Student: The target is a minor capsid protein from Pseudonocardiaceae.

Its sequence is: MWTTETVMSWLTGLGVPVPIINGTGTIPDMPDRICVVTPIPGVGLALEGAADTPGFQVRIRGAQNQPDDAENIALDADRRILGATFPTLVGTTQLVWVTRSGGRPAPLSAKPDDGGRTEFVCTYLARILEAP

The starting minibinder is: SLREVIRRIRRLVREFFRDIAILIRILFQHLREDYEEYRRRLDNGDDPREAYREYRENVAETFRNRGNAFGGAFAFFLIQLRRILRSA

A model of the two together, with the target as the first chain:
């Protein structure tokens, strides 16, 4: 079954170097450096049988008062995602391909949060097939 | 029935070309981003030789990364086609 946890599991296997957080729940204040995964609409046009094309957002929060940290982590995660081997099996889901749905990782806002932490975001589309 | 097999193959082919169209659009988007970064460096007065070298490296990386996704789409198509034909 494709869920937010499936994406988190896949990213863990790729070696994303910060804790991976389910974005549908509460976002912890600590540690500073985290990767938040959130489901987003895919293309959704051809939901035939067990195939689908869901989307997900990767949001990287960086270290306090280090504005380049979030960008560096986001670019590293993007490199790992785009450089992954396809197709691959994650749990019971065959992941056929993943690509960005938008541009390169970009800052979430112009200024850091109240804790001096910067966030970068990037969105992706995944083509999947669920096992029968 | 033969009609059902043909319908499944038509659907598979349609979905394959849809996937390819998406991947091609995103490839050109990434190539455009690579070029815009190169132009930005030139506009900032960076060394033209170094900016061009980095641009070439970025383009090569873009093609490598997109190749993985195209490979996935093609492998998926072949796997599904074999399944349809085997069940016929």
């Amino acid at each position: 079954m494709w869920t937010t946890e499936t994406v988190m599991s896949w990213l863990t296997g790729l070696g994303v170097p910060v804790p991976i957080i389910n974005g549908t729940g509460t976002i912890p204040d600590m540690p500073d450096r985290i990767c938040v995964v959130t489901p987003i609409p895919g293309v959704g046009l051809a939901l035939e049988g067990a195939a689908d094309t869901p989307g997900f957002q990767v949001r990287i929060r960086g270290a306090q008062n280090q504005p380049d940290d979030a960008e560096n982590i986001a670019l590293d995660a993007d490199r790992r995602i785009l450089g992954a081997t396809f197709p691959t099996l994650v749990g019971t889901t065959q992941l056929v391909w993943v690509t960005r749905s938008g541009g390169r990782p970009a800052p979430l806002s112009a200024k850091p949060d109240d804790g001096g932490r910067t966030e970068f975001v990037c969105t992706y589309l995944a083509r999947i097939l669920e096992a029968p | 029935s033969l009609r059902e097999v043909i319908r499944r193959i038509r659907r598979l082919v349609r979905e394959f070309f849809r996937d390819i169209a998406i991947l091609i659009r995103i490839l050109f988007q990434h190539l455009r981003e690579d070029y815009e970064e190169y132009r930005r460096r030139l506009d900032n007065g960076d060394d033209p030789r170094e900016a061009y070298r980095e641009y070439r490296e970025n383009v090569a990386e873009t093609f490598r990364n997109r190749g993985n996704a195209f490979g996935g789409a093609f492998a998926f198509f072949l796997i599904q086609l074999r399944r349809i034909l085997r069940s016929a």

All structures and effects on binding here are inferred by computation, not measured.

I'm thinking about N65D for the binder. Is it worth it?

Tutor: Not for binding; no real change is expected. N65, on the binder's second helix, rests against the target's L82, and the similarly shaped aspartate does too. Nearby, the binder's E61 gains a salt bridge to the target's R79, while its I26 loses contact with the target's T99. The starting design remains the running best.

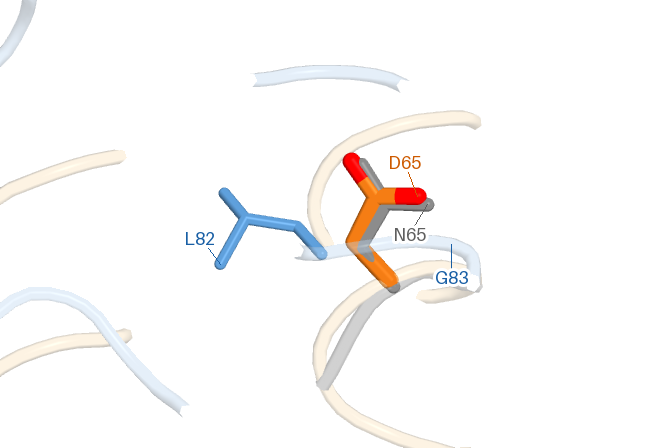
N65D beside the target's L82 and G83, with the old side chain in gray, the new one in orange and target residues in blue. Throughout, dashed lines are the polar contacts of just the one model drawn; some don't hold up in repeat predictions, and the text doesn't count them.

Student: Tell me whether A75G affects how the binder binds the target.

Tutor: It doesn't appear to in the prediction. A75, also on the second helix, touches the target's P87. Glycine gives up that contact, which suggests the methyl group contributes little. Alanine stays.

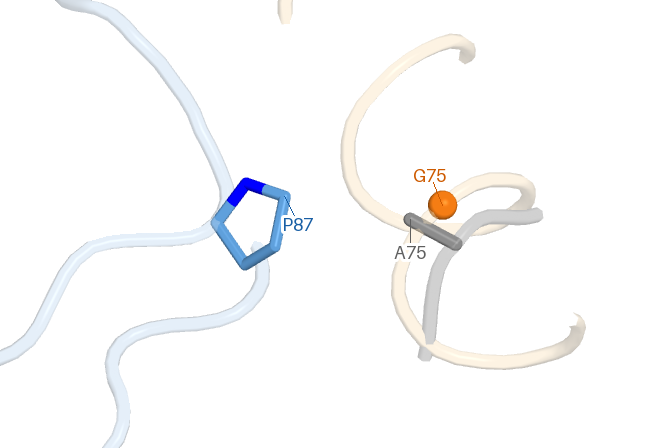
A75G next to the target's P87.

Student: Is binding preserved, improved or reduced following F76Y?

Tutor: Improved, by prediction. F76 lies against the target's hydrophobic V96 and L129. Tyrosine keeps both contacts and also reaches the target's Q94, a polar neighbor that may suit its hydroxyl. The binder's N68 also settles against the target's G83 and F86. This variant becomes the running best.

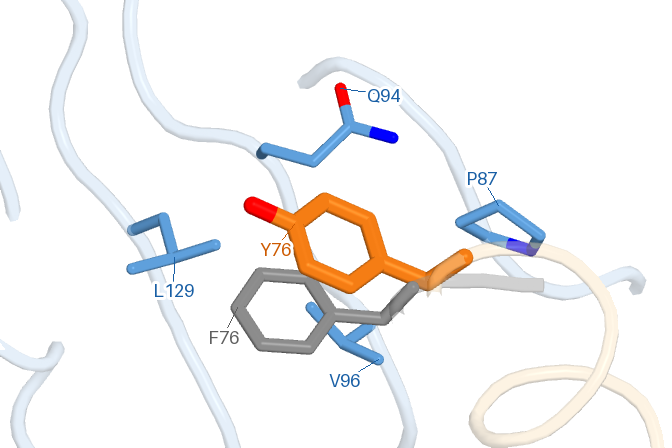
F76Y among the target's P87, Q94, V96 and L129.

Student: Would the N58H variant bind more weakly than the running best, or more strongly?

Tutor: Probably neither; they are predicted to be roughly equal. N58, on the second helix, leans on the target's R104, and histidine adds a hydrogen bond to it. Such a bond to a flexible loop arginine may merely replace one with water. N58 is retained.

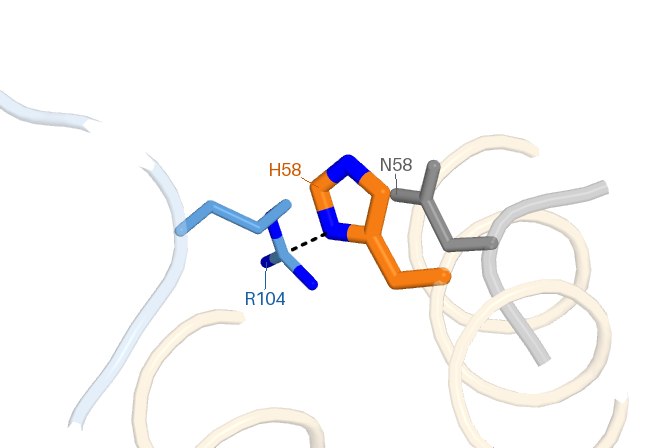
N58H beside the target's R104.

Student: Does H30E + G72T weaken the interaction?

Tutor: Yes, the predicted interaction is far weaker. H30, on the first helix, lies against the target's R100 and G102 and hydrogen-bonds to the G102 backbone. G72, on the second, only grazes the target's F86, P87 and V96. The variant cannot be placed reliably, so its contacts are unknown. Glutamate may lose that backbone bond, or threonine may crowd a tight spot, but the effects can't be separated. Both mutations are dropped.

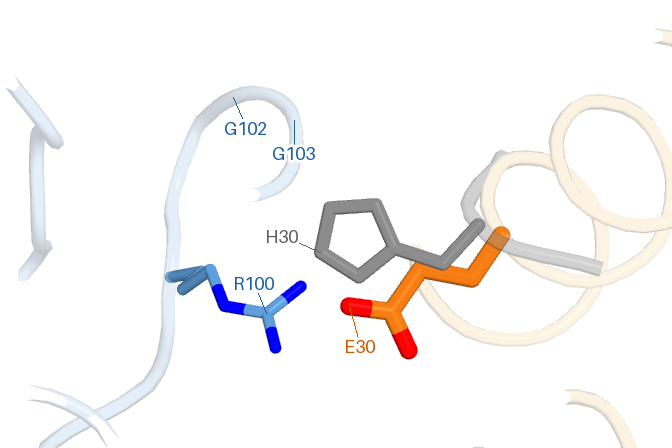
H30E near the target's R100, G102 and G103, with the variant laid onto the earlier design's pose.

Student: Is the R18Q + N65Q variant predicted to be the better binder here?

Tutor: No, it is predicted to be much worse. R18, on the first helix, sits close to the target's R127, so removing its positive charge might look helpful. But Q18 only brushes the target's L45, and although Q65 still meets the target's L82, the binder shifts. Its E33 gains a salt bridge to the target's R100, while its D19, L23 and H30 lose contacts with the target's R127, T99 and G102, respectively. Either mutation could be responsible, and neither is kept.

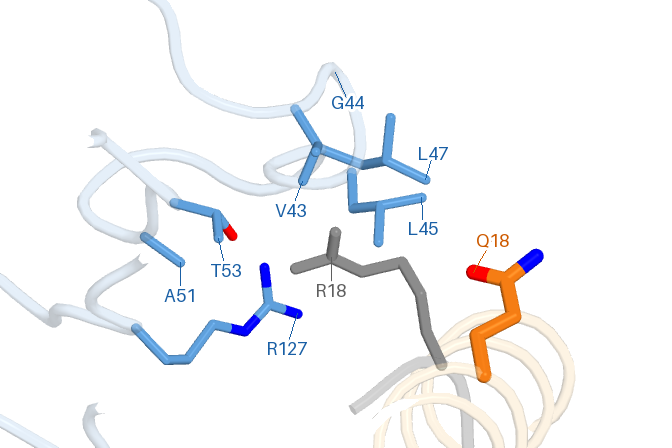
R18Q with nearby target residues, including L45, T53 and R127.

Student: What about Y76V? Is that worth making?

Tutor: Probably not; binding is predicted to fall sharply. Valine touches the target's P87 and V96 but loses Q94 and L129, plausibly because it is too short to span the patch. The pose shifts, and despite new salt bridges elsewhere, the binder's L23 loses the target's T99 and its H30 loses contacts with the target's R100 and G102. Tyrosine stays.

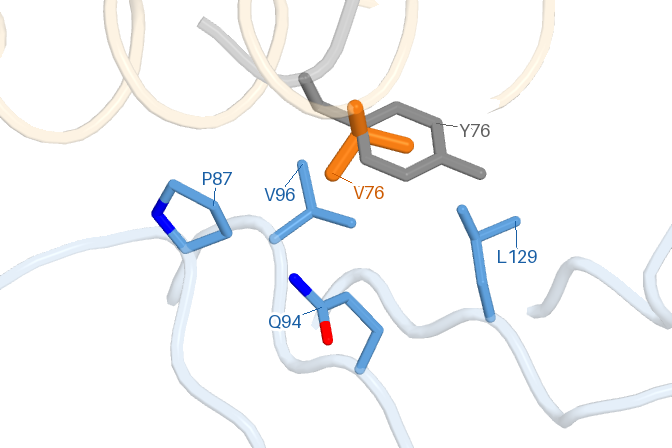
Y76V among the target's P87, Q94, V96 and L129.

Student: Tell me whether E15Q affects binding.

Tutor: It doesn't seem to, computationally. E15, on the first helix, touches the target's A50 and forms a salt bridge with its R127. Glutamine only skims the target's L47 and R127, but the binder's R11 picks up a salt bridge with the target's E48, which may compensate. The running best is unchanged.

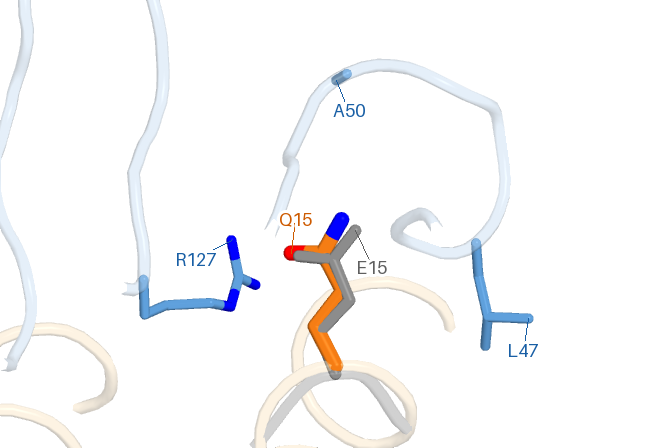
E15Q near the target's L47, A50 and R127.

Student: After R10A + Y76W, is binding preserved, improved or reduced?

Tutor: Greatly reduced, according to the prediction. Position 10, on the first helix, has no lasting contact with the target as either residue. Tryptophan at 76 keeps the target's V96 and L129 but loses Q94, and the binder's H30 no longer rests against the target's G102. The bulkier ring may fit poorly, though an indirect effect of R10A can't be excluded. The pair is discarded.

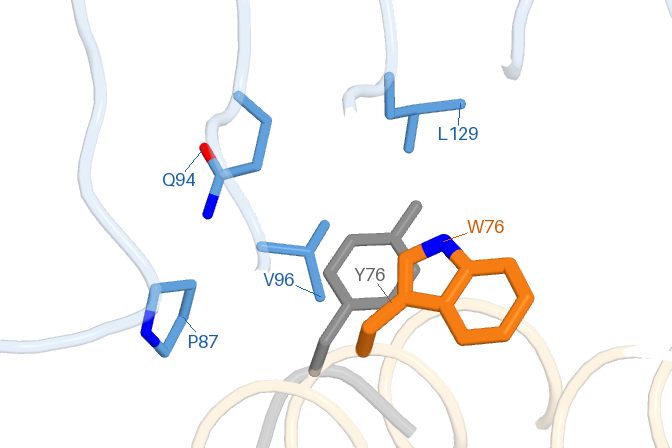
Y76W among the target's P87, Q94, V96 and L129.

Student: Would R14M bind more weakly or more strongly than the running best?

Tutor: Probably neither; the modelled binding is about equal. In the starting design, this first-helix arginine forms a salt bridge with the target's E48, but in the running best it has no stable partner. Methionine finds none either, so R14 stays.

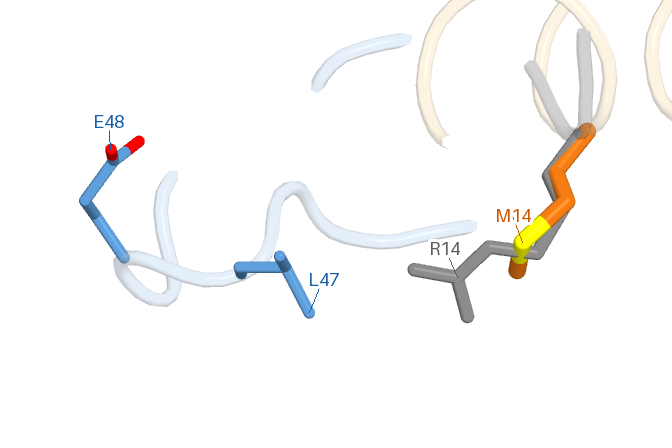
R14M near the target's L47 and E48.

Student: Does R11K + L23Y weaken the interaction with the target?

Tutor: Yes, severely in the prediction. Both positions are on the first helix. R11 has no consistent target contact, whereas L23 nestles against W97 and T99 on a target strand. No trustworthy binding arrangement emerges for the variant. Tyrosine being too large for the leucine's place is a reasonable guess, but it isn't tested alone. Neither mutation is carried forward.

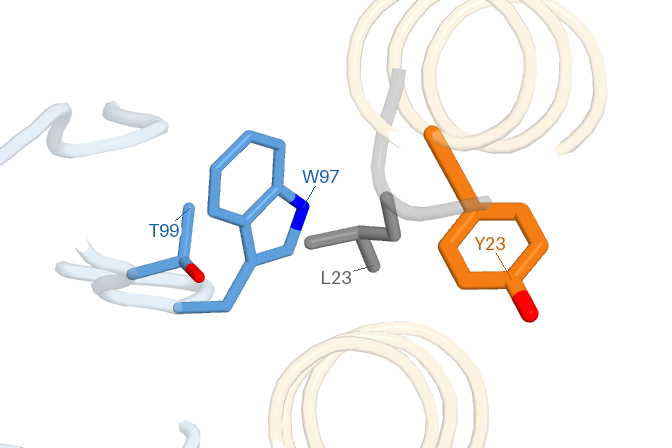
L23Y beside the target's W97 and T99.

Student: Is I26E + D34E predicted to be the better binder?

Tutor: Yes, it is predicted to be better. On the first helix, I26 makes only glancing contact with the target's T99, R100 and L125. Glutamate hydrogen-bonds to T99 and lies against R100, polar partners that should suit it. Further along, D34 has a salt bridge to the target's R104, while E34 has no regular contact.

The pose shifts too. The binder's R11 and E33 form salt bridges with the target's E48 and R100, respectively, and its D19 hydrogen-bonds to the target's W97. Meanwhile, D19 stops leaning on the target's R127, and the binder's H30 lets go of the target's G102. The gain belongs to the pair, and both mutations enter the running best.

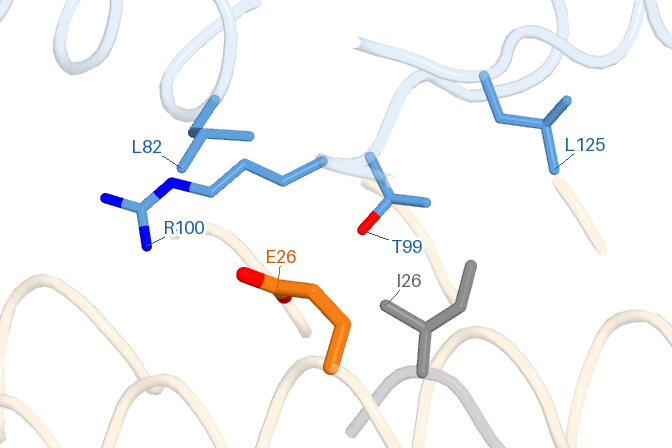
I26E among the target's L82, T99, R100 and L125.

Student: I'm considering E61I. Is it worth it?

Tutor: Probably not; binding is predicted to fall. E61, on the second helix, rests against the target's R79 and forms a salt bridge with it. Isoleucine touches R79 and the target's L82 but cannot pair with the charge. The binder's R66 also loses its hydrogen bond to the L82 backbone. New salt bridges from the binder's E34 to the target's R100 and R104 apparently don't make up for this, so E61 stays.

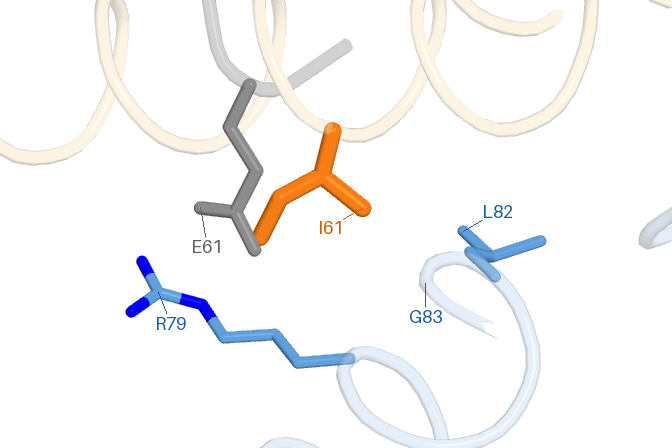
E61I beside the target's R79, L82 and G83.

Student: Tell me whether E15L changes how the binder binds.

Tutor: It seems to: predicted binding weakens. In the current pose, E15 lies against the target's L47, whereas leucine hardly reaches the target, just grazing A51. Since glutamine was tolerated in the earlier pose, a long polar side chain may matter more here than the charge itself. Glutamate is retained.

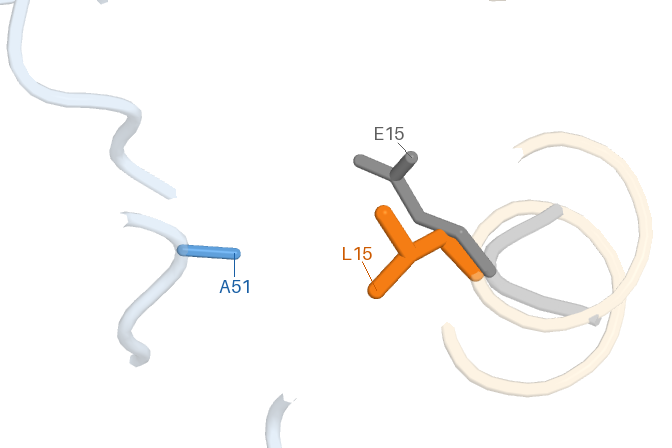
E15L near the target's A51, with the old binder laid onto the new pose.

Student: Is binding preserved, improved or reduced with Y76E?

Tutor: Improved, in the prediction. Y76 now sits against the target's A51, V96 and R127. Glutamate keeps V96 and R127 and adds a salt bridge to the arginine. The binder's I79, Q80 and R83 close in on the target's L129, although its D19 loses the hydrogen bond to the target's W97. So this position apparently needs no ring: in this pose, a side chain that touches V96 and also pairs with R127 does better. E76 joins the running best.

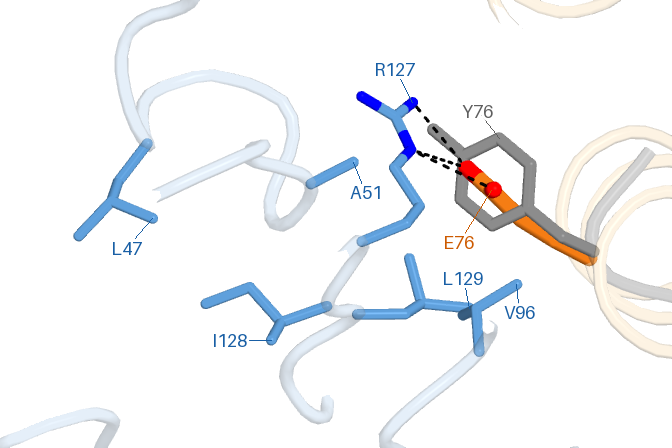
Y76E among target residues including A51, V96, R127 and L129.

Student: Would N58H + A75R bind more weakly than the running best, or more strongly?

Tutor: Much more weakly, most likely, going by the prediction. Position 58 now has no lasting target contact as either residue. R75 keeps alanine's contact with the target's P87 and adds a hydrogen bond to the target's F86 backbone. Despite other new hydrogen bonds, the binder's E76 loses its salt bridge to the target's R127, and its R66 loses the bond to the target's L82 backbone. The bulky arginine is the likelier cause, since N58H alone made little difference, though that was in an earlier design. Both are dropped.

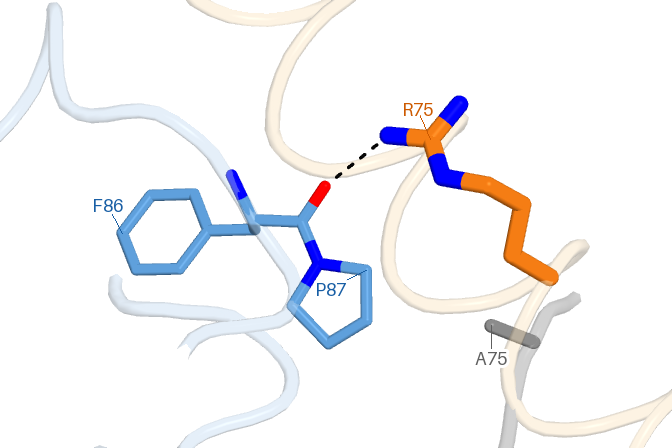
A75R beside the target's F86 and P87.

Student: Does Q29M weaken the interaction?

Tutor: No, the modelled interaction is essentially unaffected. Q29, on the first helix, hydrogen-bonds to the target's G102 backbone in the starting design, but has no steady partner by now. Nor does methionine. A new contact between the binder's R11 and the target's L47 brings no evident benefit, and Q29 stays.

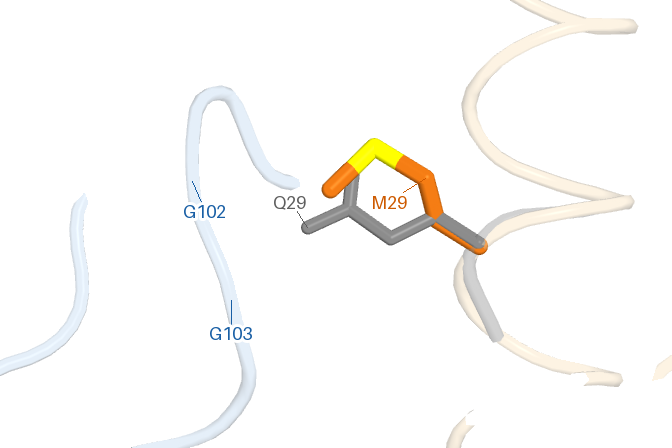
Q29M near the target's G102 and G103.

Student: Is the Q80N variant predicted to be the better binder?

Tutor: No, it is predicted to be worse. Q80, on the second helix, lies against the target's L129, which asparagine, one carbon shorter, scarcely reaches. The binder's R83 also loses L129 and its hydrogen bond to the target's E130 backbone, and its R18 loses a hydrogen bond to the target's T53. Length appears to matter, so Q80 is kept.

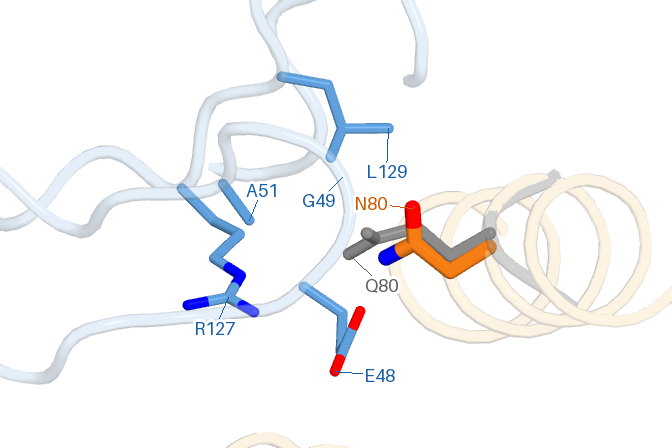
Q80N near target residues including A51, R127 and L129.

Student: And Q80A, is that worth making?

Tutor: Probably not; a large fall in binding is predicted. Alanine touches the target's L47 instead of L129. The binder's E15 moves to the target's A46 and L47, giving up its salt bridge with R127, and the binder's R18 and L23 lose the target's T53 and T99, respectively. As with asparagine, a shorter side chain seems unable to hold this end in place. The running best stands.

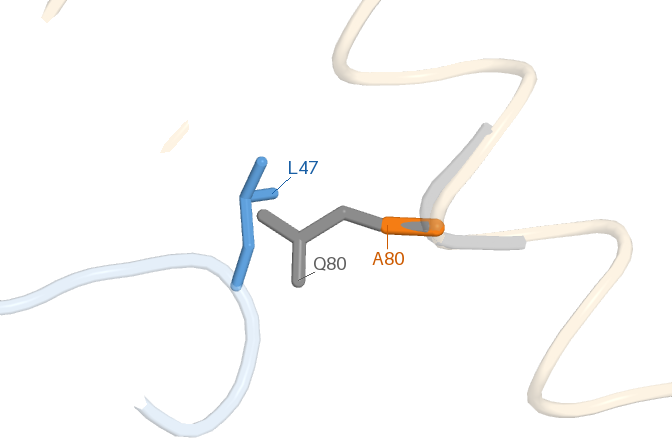
Q80A beside the target's L47, with the old binder laid onto the new pose.

Student: Which design is best overall?

Tutor: The one carrying I26E + D34E + F76E, with position 76 reached by way of tyrosine. It is predicted to bind far better than the starting design, and its interface is modelled with confidence.

Its sequence is: SLREVIRRIRRLVREFFRDIAILIRELFQHLREEYEEYRRRLDNGDDPREAYREYRENVAETFRNRGNAFGGAFAEFLIQLRRILRSA

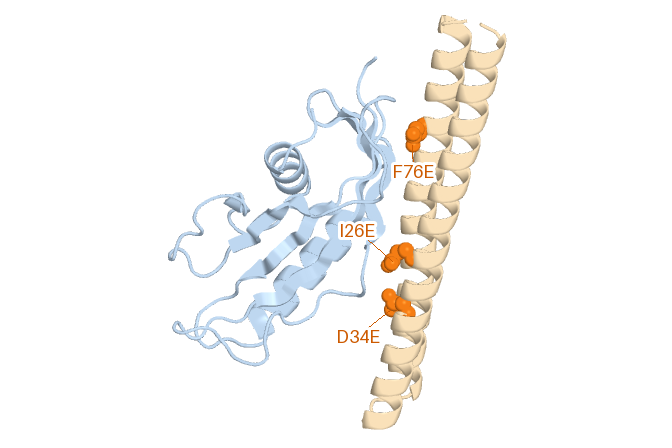
The whole final complex, with the target in pale blue, the binder in pale orange and side chains that differ from the start as orange spheres.

Student: So what does this target want from a binder?

Tutor: The predictions favor acidic side chains facing its arginines. The binder's E15, D19 and E76 pair with the target's R127, its E26 and E33 with R100, and its E61 with R79.

They also favor close-fitting contacts between those charges. The binder's L23 sits on the target's W97 and T99, its E76 touches V96, and its I79, Q80 and R83 gather around L129, with position 80 apparently needing glutamine's length. Hydrogen bonds run from the binder's R18 to the target's T53, from R66 to T99 and the L82 and V98 backbones, and from N68 to the A84 backbone, though none of these is tested alone.

Single mutations at binder positions 14, 29, 58 and 65, and glycine at 75, make little predicted difference. The predictions argue against shortening Q80, putting valine at 76, or replacing E15 or E61 with a branched hydrophobic residue. More tentatively, because these come only from paired mutations, they disfavor extra bulk at 23, 72 and 75, tryptophan at 76, and the replacements tried for R18 and H30.